# Designing a minibinder against a sunflower protein

The target is a reverse transcriptase zinc-binding domain-containing protein from Helianthus annuus, possibly just one domain of it.

Target sequence: MATPKLNLLIWRAFNEKLPTAKALRRRGVQIASEVCKVCGLSSESAKHVFVHCPFARLVWIQIWLWLKIPTRNHMESLKERMLDRRDWSRKKAKVIFAIYLSTTWNLWKNRNNKVFNSATTEVNKLLEEIKEETFDWISRRSKLQGVTWHEWRSFSVLDV

The site is mostly helical, with exposed aromatic and aliphatic side chains bordered by lysines and arginines. The 90-residue binder meets it with two helices joined by an acidic loop.

Starting binder: DEEVEELEFLIELFKQGYEDFLEEILDIAIVFFVIFDGDPDDDDPDDDDPDDEEDIEDDLEVFVEILEKMEKHAEEIIEKLEKKIKELEN

The predicted pose of the binder on its target:
């Protein structure tokens, strides 16, 4: 259970960013889309966009290669992947979680750009964006200071 | 007309998808803080730094930054589609 203080901090941060989403959620948008009109895939939940889409599969494989860990293809839900802890130290698990969060956001962004802006990004370019975004987060953490871009880009600084 | 109605449908489709993704991120964030910042028994194998406020603020900043990027992205998509509607109505 999260503490009352932690719950308050989470709600304050998210409420600053949620006003439009709250309006939509309260309406309970009735537009049911069972199939994505761009690629003919199912739009059911997050599974296709984040897990099963061929583009997403390639991105995740490259992420796991970068992190030097075995593939997690058997985890077919986003929550299972995001909450995977294995026997990693707490520090390593938090770093991997941040990388997975960035990966998830960038997959969603790329899908939206394809659907609504007729633009796509190659897997390698998306991977570089993920590495740069997460390096920005990691370099600001006091417990991980001293990590260089070269070490981060090759993931050579954290014990496996 | 038909083009305007198609664009209005796309805006609603995007808003639905944005709400769905936002709710998934919120659910994951809640569980993340329970697992990594609220469970002292799981986190003690190498620990000189348990769940202090600096760790929580660092973790929360990642989520806040992602939410800000999501909102900016959504505004850009909606503004672009609304601009197309405005051009067709002229």
């Amino acid at each position: 259970m999260a503490t009352p203080k932690l719950n308050l901090l989470i709600w304050r941060a998210f409420n600053e960013k949620l006003p439009t989403a709250k309006a939509l959620r309260r309406r309970g948008v009735q537009i049911a889309s069972e199939v994505c009109k761009v690629c003919g895939l199912s739009s059911e939940s997050a599974k296709h966009v984040f897990v099963h889409c061929p583009f997403a599969r390639l991105v995740w494989i490259q992420i796991w290669l970068w992190l030097k860990i075995p593939t997690r293809n058997h985890m077919e839900s986003l929550k299972e992947r995001m909450l995977d802890r294995r026997d990693w130290s707490r520090k390593k698990a938090k770093v991997i979680f941040a990388i997975y969060l960035s990966t998830t956001w960038n997959l969603w962004k790329n899908r939206n750009n394809k659907v609504f802006n007729s633009a796509t990004t190659e897997v390698n370019k998306l991977l570089e964006e993920i590495k740069e975004e997460t390096f920005d987060w990691i370099s600001r953490r006091s417990k991980l200071q001293g990590v260089t871009w070269h070490e981060w880009r090759s993931f050579s600084v954290l014990d496996v | 007309d038909e083009e305007v109605e198609e664009l209005e449908f796309l805006i609603e489709l995007f808003k639905q998808g944005y709400e769905d993704f936002l709710e998934e991120i919120l659910d994951i964030a809640i569980v993340f803080f329970v697992i990594f910042d609220g469970d002292p028994d799981d986190d003690d194998p190498d620990d000189d730094d348990p769940d202090d406020e600096e760790d929580i603020e660092d973790d929360l900043e990642v989520f806040v930054e992602i939410l800000e990027k999501m909102e900016k992205h959504a505004e850009e998509i909606i503004e672009k589609l609304e601009k197309k509607i405005k051009e067709l109505e002229n």

All structures and changes in binding described here come from computation, with no experimental measurement. Every mutation is in the binder, and each mutant is compared with the parent, the best design so far.

## 1. E24Q and E71L

Problem: How does replacing a glutamate in each helix, through E24Q and E71L, affect the design?

Solution: The calculation strongly disfavors this mutant, so the starting design remains the parent. Binder E24 rests against target L78, whereas glutamine only grazes A46, F50 and L78. The new leucine gains contact with target K17 and T20, but binder E65 loses its hydrogen bond to target W137, and binder M70 leaves target W108. Removing negative charge may be costly against this basic target, though neither mutation is tested alone.

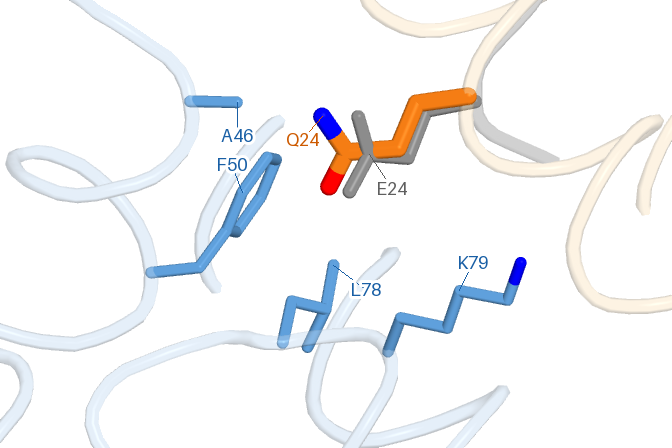
E24Q near target A46, F50, L78 and K79, with the old side chain gray, the new one orange and target residues blue. The close-ups each come from a single predicted structure, whose polar contacts are dashed; the text counts only contacts that most of the models share.

## 2. F36I and D58N

Problem: What follows from F36I at the end of the first helix and D58N in the second?

Solution: The calculation has no real preference, and the parent stays. Isoleucine gives up the phenylalanine's packing against target R85, A93 and K94 and its backbone hydrogen bond to R90. Asparagine loses the aspartate's hold on target R141. The binder shifts, and new contacts, including a salt bridge from its E19 to target R25, may compensate.

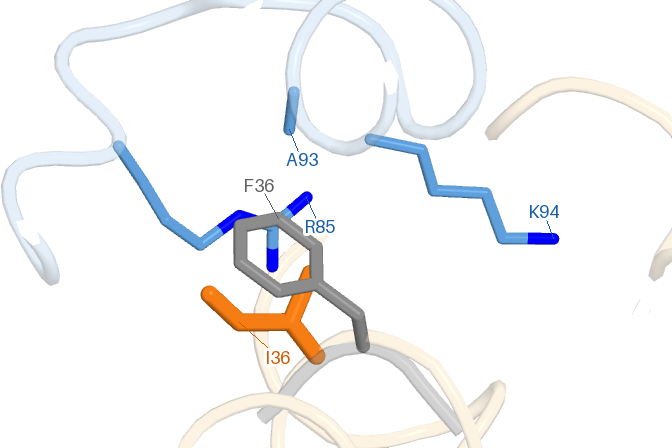
F36I beside target R85, A93 and K94.

## 3. L13D and D58E

Problem: What happens when L13D adds an acid to the first helix and D58E lengthens one in the second?

Solution: This mutant is favored by the calculation and becomes the parent. Binder L13 has no steady partner, while aspartate touches target I31. The longer glutamate stays against target R141, trading a backbone hydrogen bond there for a hydrogen bond to S142. Binder F32 also gains contact with target L83. Added reach and negative charge plausibly suit these edges of the site, but the credit cannot be divided.

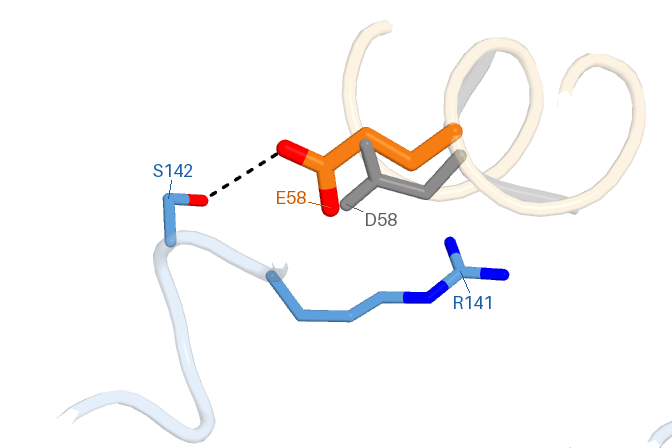
D58E beside target R141 and S142.

## 4. G17S, F21A and F32Y

Problem: How do G17S, F21A and F32Y, all in the first helix, fare together?

Solution: The calculation favors the combination, and all three mutations pass into the new parent. Serine donates or accepts a hydrogen bond with target W108, where glycine has no steady contact. Alanine keeps the old ring's contacts with target F50 and W108 but loses T104. Tyrosine retains target K94 and F97, exchanging L83 for M82 and A93.

Binder D13 now forms a salt bridge with target R111, while binder D20 and E24 reach target A46 and F50, respectively. The smaller residue at 21 may let the helix settle closer, although no mutant isolates that effect.

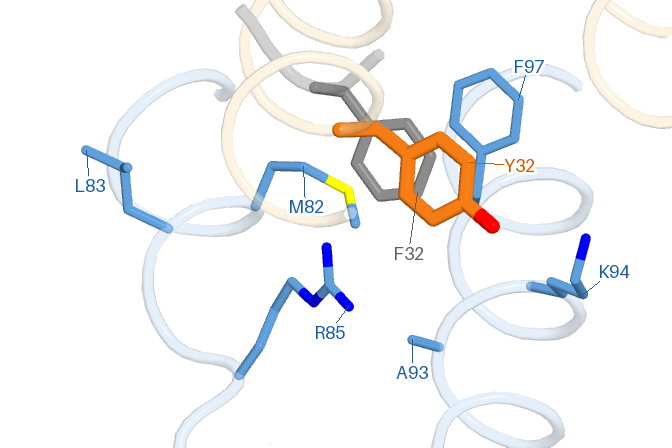
F32Y among target M82, L83, R85, A93, K94 and F97.

## 5. D20N and D27E

Problem: Does the first helix respond to losing a charge through D20N and lengthening an acid through D27E?

Solution: The mutant is neither favored nor disfavored, so the parent is kept. Asparagine lies against target A46 just as aspartate does, and either acid at 27 only brushes target K79. Neither position forms a salt bridge, which may explain the tolerance.

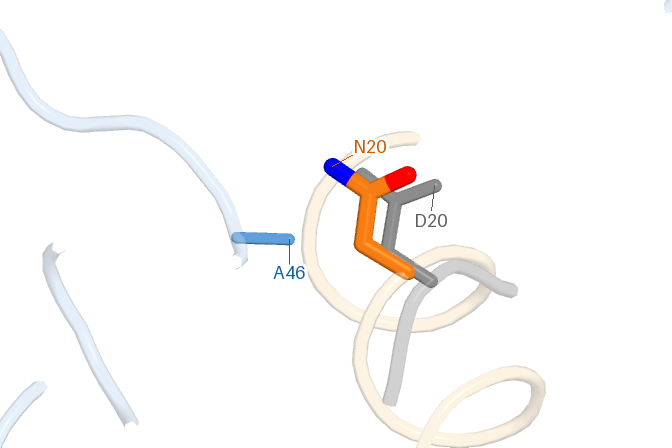
D20N next to target A46.

## 6. I35M, D39E and V62L

Problem: What comes of I35M in the first helix, D39E in the loop and V62L in the second helix?

Solution: The calculation rates this mutant level with the parent, which stays. Methionine preserves the contacts with target L83 and R85, and leucine those with target A98 and W137. Neither acid at 39 has a steady partner. These conservative replacements appear to do the same jobs.

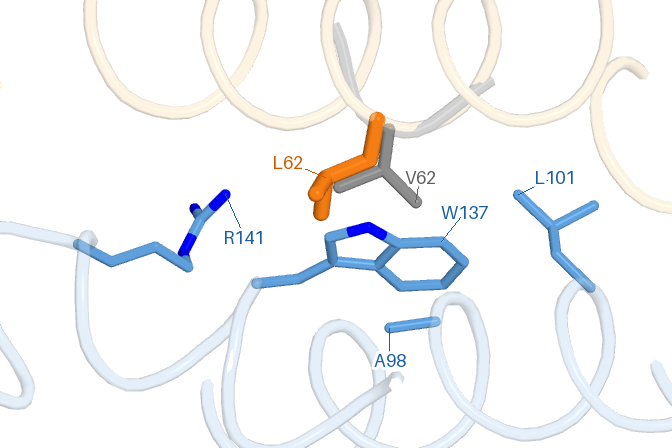
V62L near target A98, L101, W137 and R141.

## 7. D59F and M70W

Problem: What is the effect of placing two aromatic rings in the second helix with D59F and M70W?

Solution: The pair is disfavored by the calculation and is dropped. Phenylalanine touches target F97 and A98 but forfeits the aspartate's salt bridges to K94 and R141. Tryptophan adds target F50 to the methionine's partners, W105 and W108. The binder shifts, its D13 loses target R111, and its F14 leaves target W108 and N112. Lost charge pairing, excess bulk or both could be responsible.

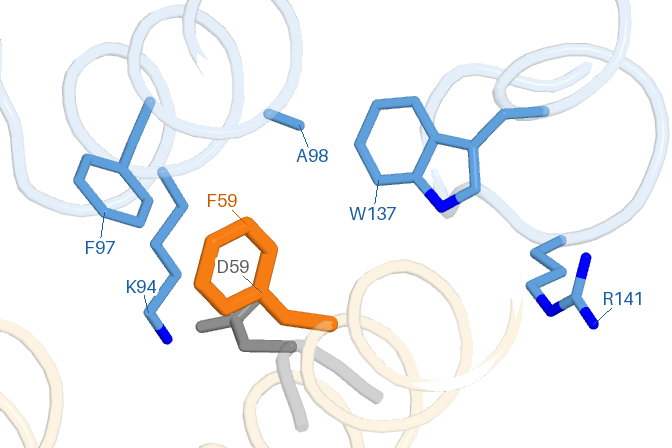
D59F among target K94, F97, A98, W137 and R141.

## 8. I25L and M70V

Problem: How does the design respond to an aliphatic replacement in each helix, I25L and M70V?

Solution: Predicted binding is essentially unchanged, and the parent stands. Leucine keeps the isoleucine's contacts with target L101 and T104, and valine still reaches target W105 and W108. Binder A21 loses target F50, while loop residue D47 gains a salt bridge to target R90. A smaller hydrophobic residue seems sufficient at 70.

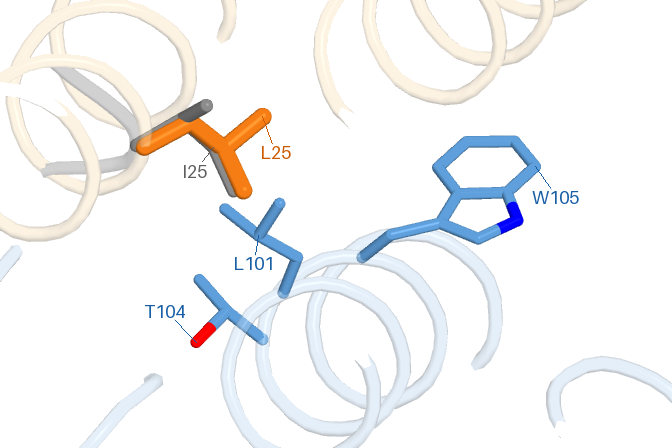
I25L beside target L101, T104 and W105.

## 9. I35M and D59E

Problem: What happens when I35M is paired with D59E in the second helix?

Solution: The calculation favors neither version, leaving the parent in place. Methionine again keeps target L83 and R85. Glutamate touches target K94 and F97 but lacks the aspartate's salt bridges. Neighboring acids take over: binder E58 leaves target S142 to pair with K94, and binder E61 and E65 pair with target R141. This suggests that the acidic cluster matters more than any particular pairing.

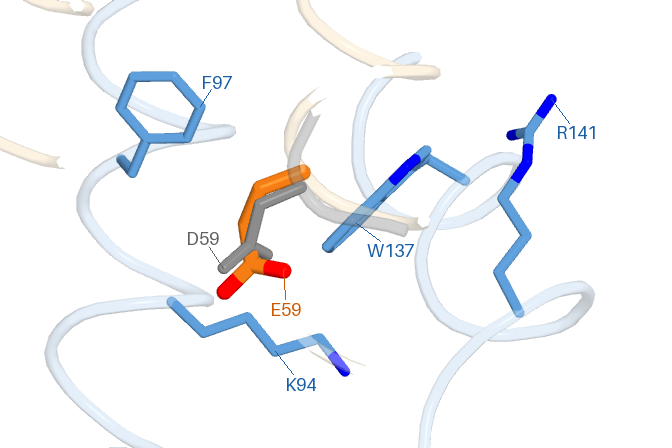
D59E near target K94, F97, W137 and R141.

## 10. L26T and Y32W

Problem: How does the first helix fare with a smaller residue from L26T and a larger ring from Y32W?

Solution: The result is a computed tie, so neither mutation is kept. Threonine only skims target F14, which leucine lies firmly against. Tryptophan holds target A93, K94 and F97 but loses M82. The contacts do not explain why these losses cost so little.

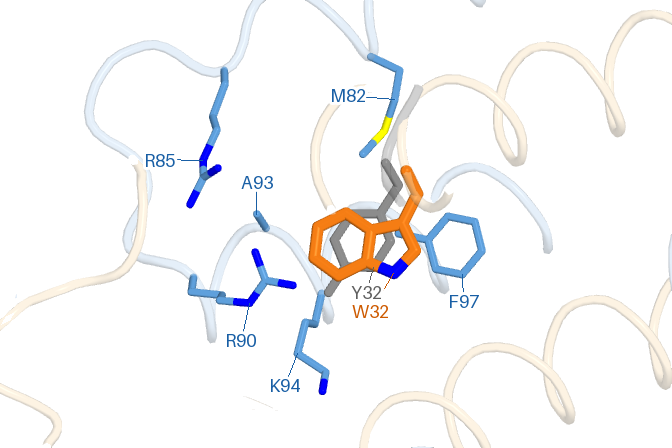
Y32W among target M82, R85, R90, A93, K94 and F97.

## 11. D42N and M70V

Problem: What results when M70V is combined with D42N in the loop?

Solution: This mutant is neutral in the calculation, and the parent carries on. Position 42 has no steady partner before or after, and valine again meets target W105 and W108. Binder I25 loses target L101 and T104, perhaps offset by a salt bridge from binder D43 to target R90.

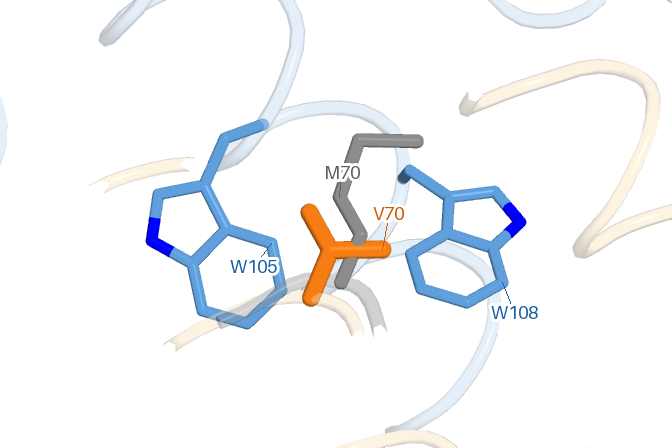
M70V beside target W105 and W108.

## 12. D39E, K69M and K80R

Problem: What does D39E in the loop do alongside K69M and K80R in the second helix?

Solution: No clear preference emerges from the calculation, so the parent is retained. Position 39 still lacks a partner. Methionine keeps target W105 and trades the lysine's salt bridge with E133 for contact with W137, plausibly an even exchange. Arginine keeps the hydrogen bond to target N117 but loses the one to the F116 backbone.

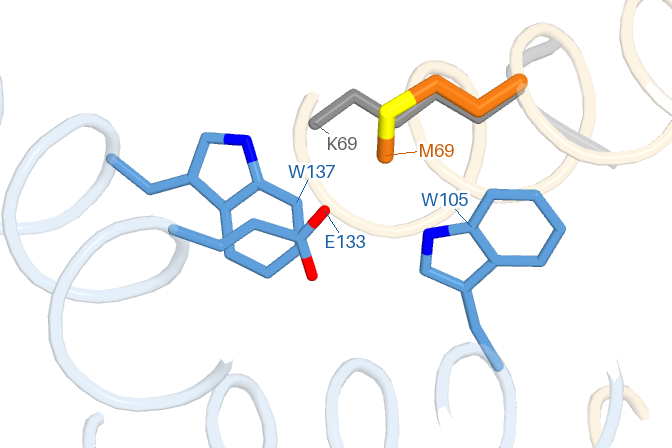
K69M near target W105, E133 and W137.

## 13. F9A, F36L and D37R

Problem: What happens to the first helix when F9A and F36L remove rings and D37R reverses a charge?

Solution: The mutant is neither favored nor disfavored by the calculation and is set aside. Alanine loses only a glancing contact with target Q30. Leucine meets target M82 and R85 in place of R90 and K94. Arginine loses the aspartate's hydrogen bond to the target T3 backbone and sits near the like-charged K94. These helix ends appear forgiving.

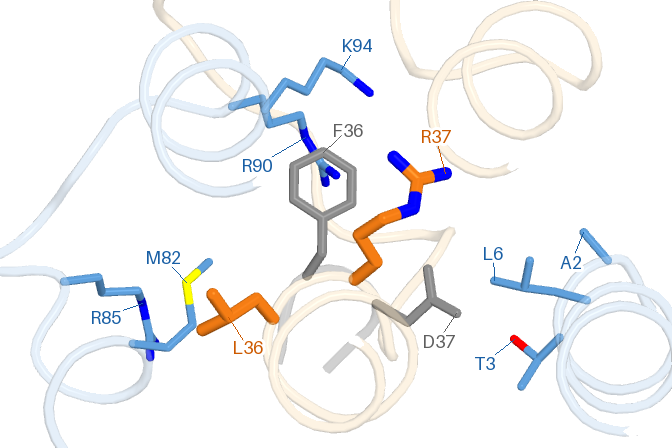
F36L and D37R near target A2, T3, L6, M82, R85, R90 and K94.

## 14. E19K and D43E

Problem: How does a charge reversal in the first helix, E19K, fare with D43E in the loop?

Solution: Predicted binding holds steady, and so does the parent. Lysine gives up the glutamate's contact with target A21 and only grazes R26. Neither acid at 43 has a lasting partner. The parent's E19 forms no salt bridge, so there may be little to lose.

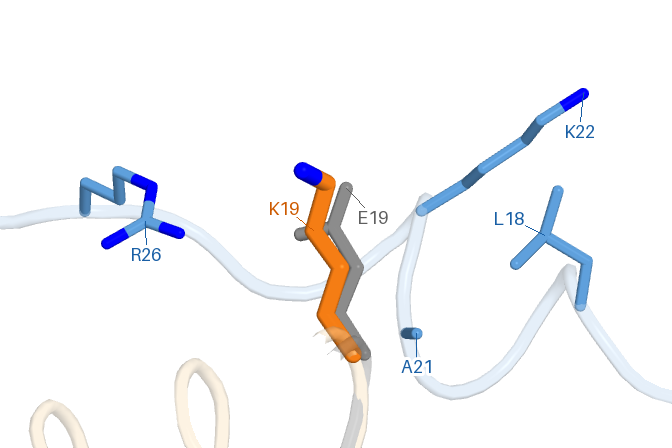
E19K near target L18, A21, K22 and R26.

## 15. L10M and D37N

Problem: What follows from L10M and D37N, toward opposite ends of the first helix?

Solution: The calculation finds the two designs comparable, and the parent stays. Methionine makes fuller contact with target F116 than leucine does. Asparagine loses the hydrogen bond to the target T3 backbone, and binder K80 loses its bond to the target F116 backbone. Gains and losses may cancel.

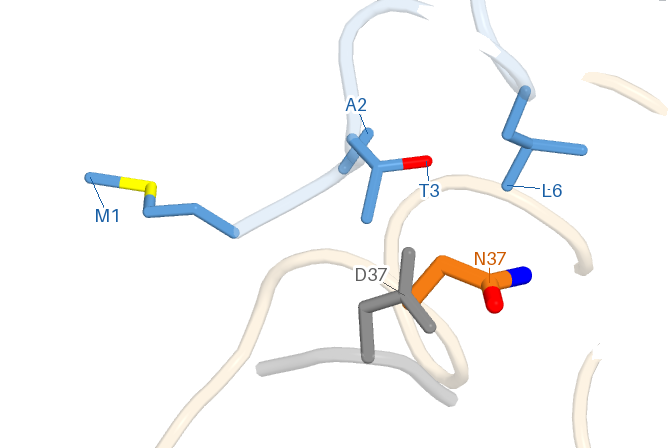
D37N near target M1, A2, T3 and L6.

## What this target wants

The best design is mutant 4, which carries L13D, G17S, F21A, F32Y and D58E. It is favored over the starting design, and its interface is predicted with confidence.

Final binder: DEEVEELEFLIEDFKQSYEDALEEILDIAIVYFVIFDGDPDDDDPDDDDPDDEEDIEEDLEVFVEILEKMEKHAEEIIEKLEKKIKELEN

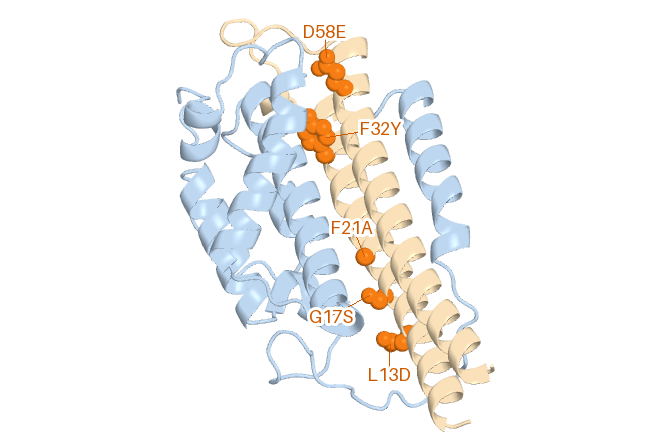
The final complex, with the target pale blue, the binder pale orange and side chains that differ from the start as orange spheres.

The predictions favor a broad hydrophobic center. Binder F14, Y18, M70 and H73 gather around target W108, while binder I25, I28, V62 and I66 cover the surface formed by target F97, L101 and W137. The favored design also has a small residue at 21, a hydrogen-bonding serine at 17 and an aromatic at 32, though these arrive together. Similar hydrophobic residues are tolerated at 25, 35, 62 and 70, without predicted gain.

Around that center, the predictions favor acids: binder D13 faces target R111, binder E71 faces target K17, and binder D55, E58, D59 and E65 face target K94 and the basic stretch from R140 to K143. The loop positions tested and the ends of the first helix tolerate change.

The combinations to avoid are E24Q with E71L and, less severely, D59F with M70W. Both remove acids and disturb contacts elsewhere, so added hydrophobic contact does not by itself ensure better predicted binding.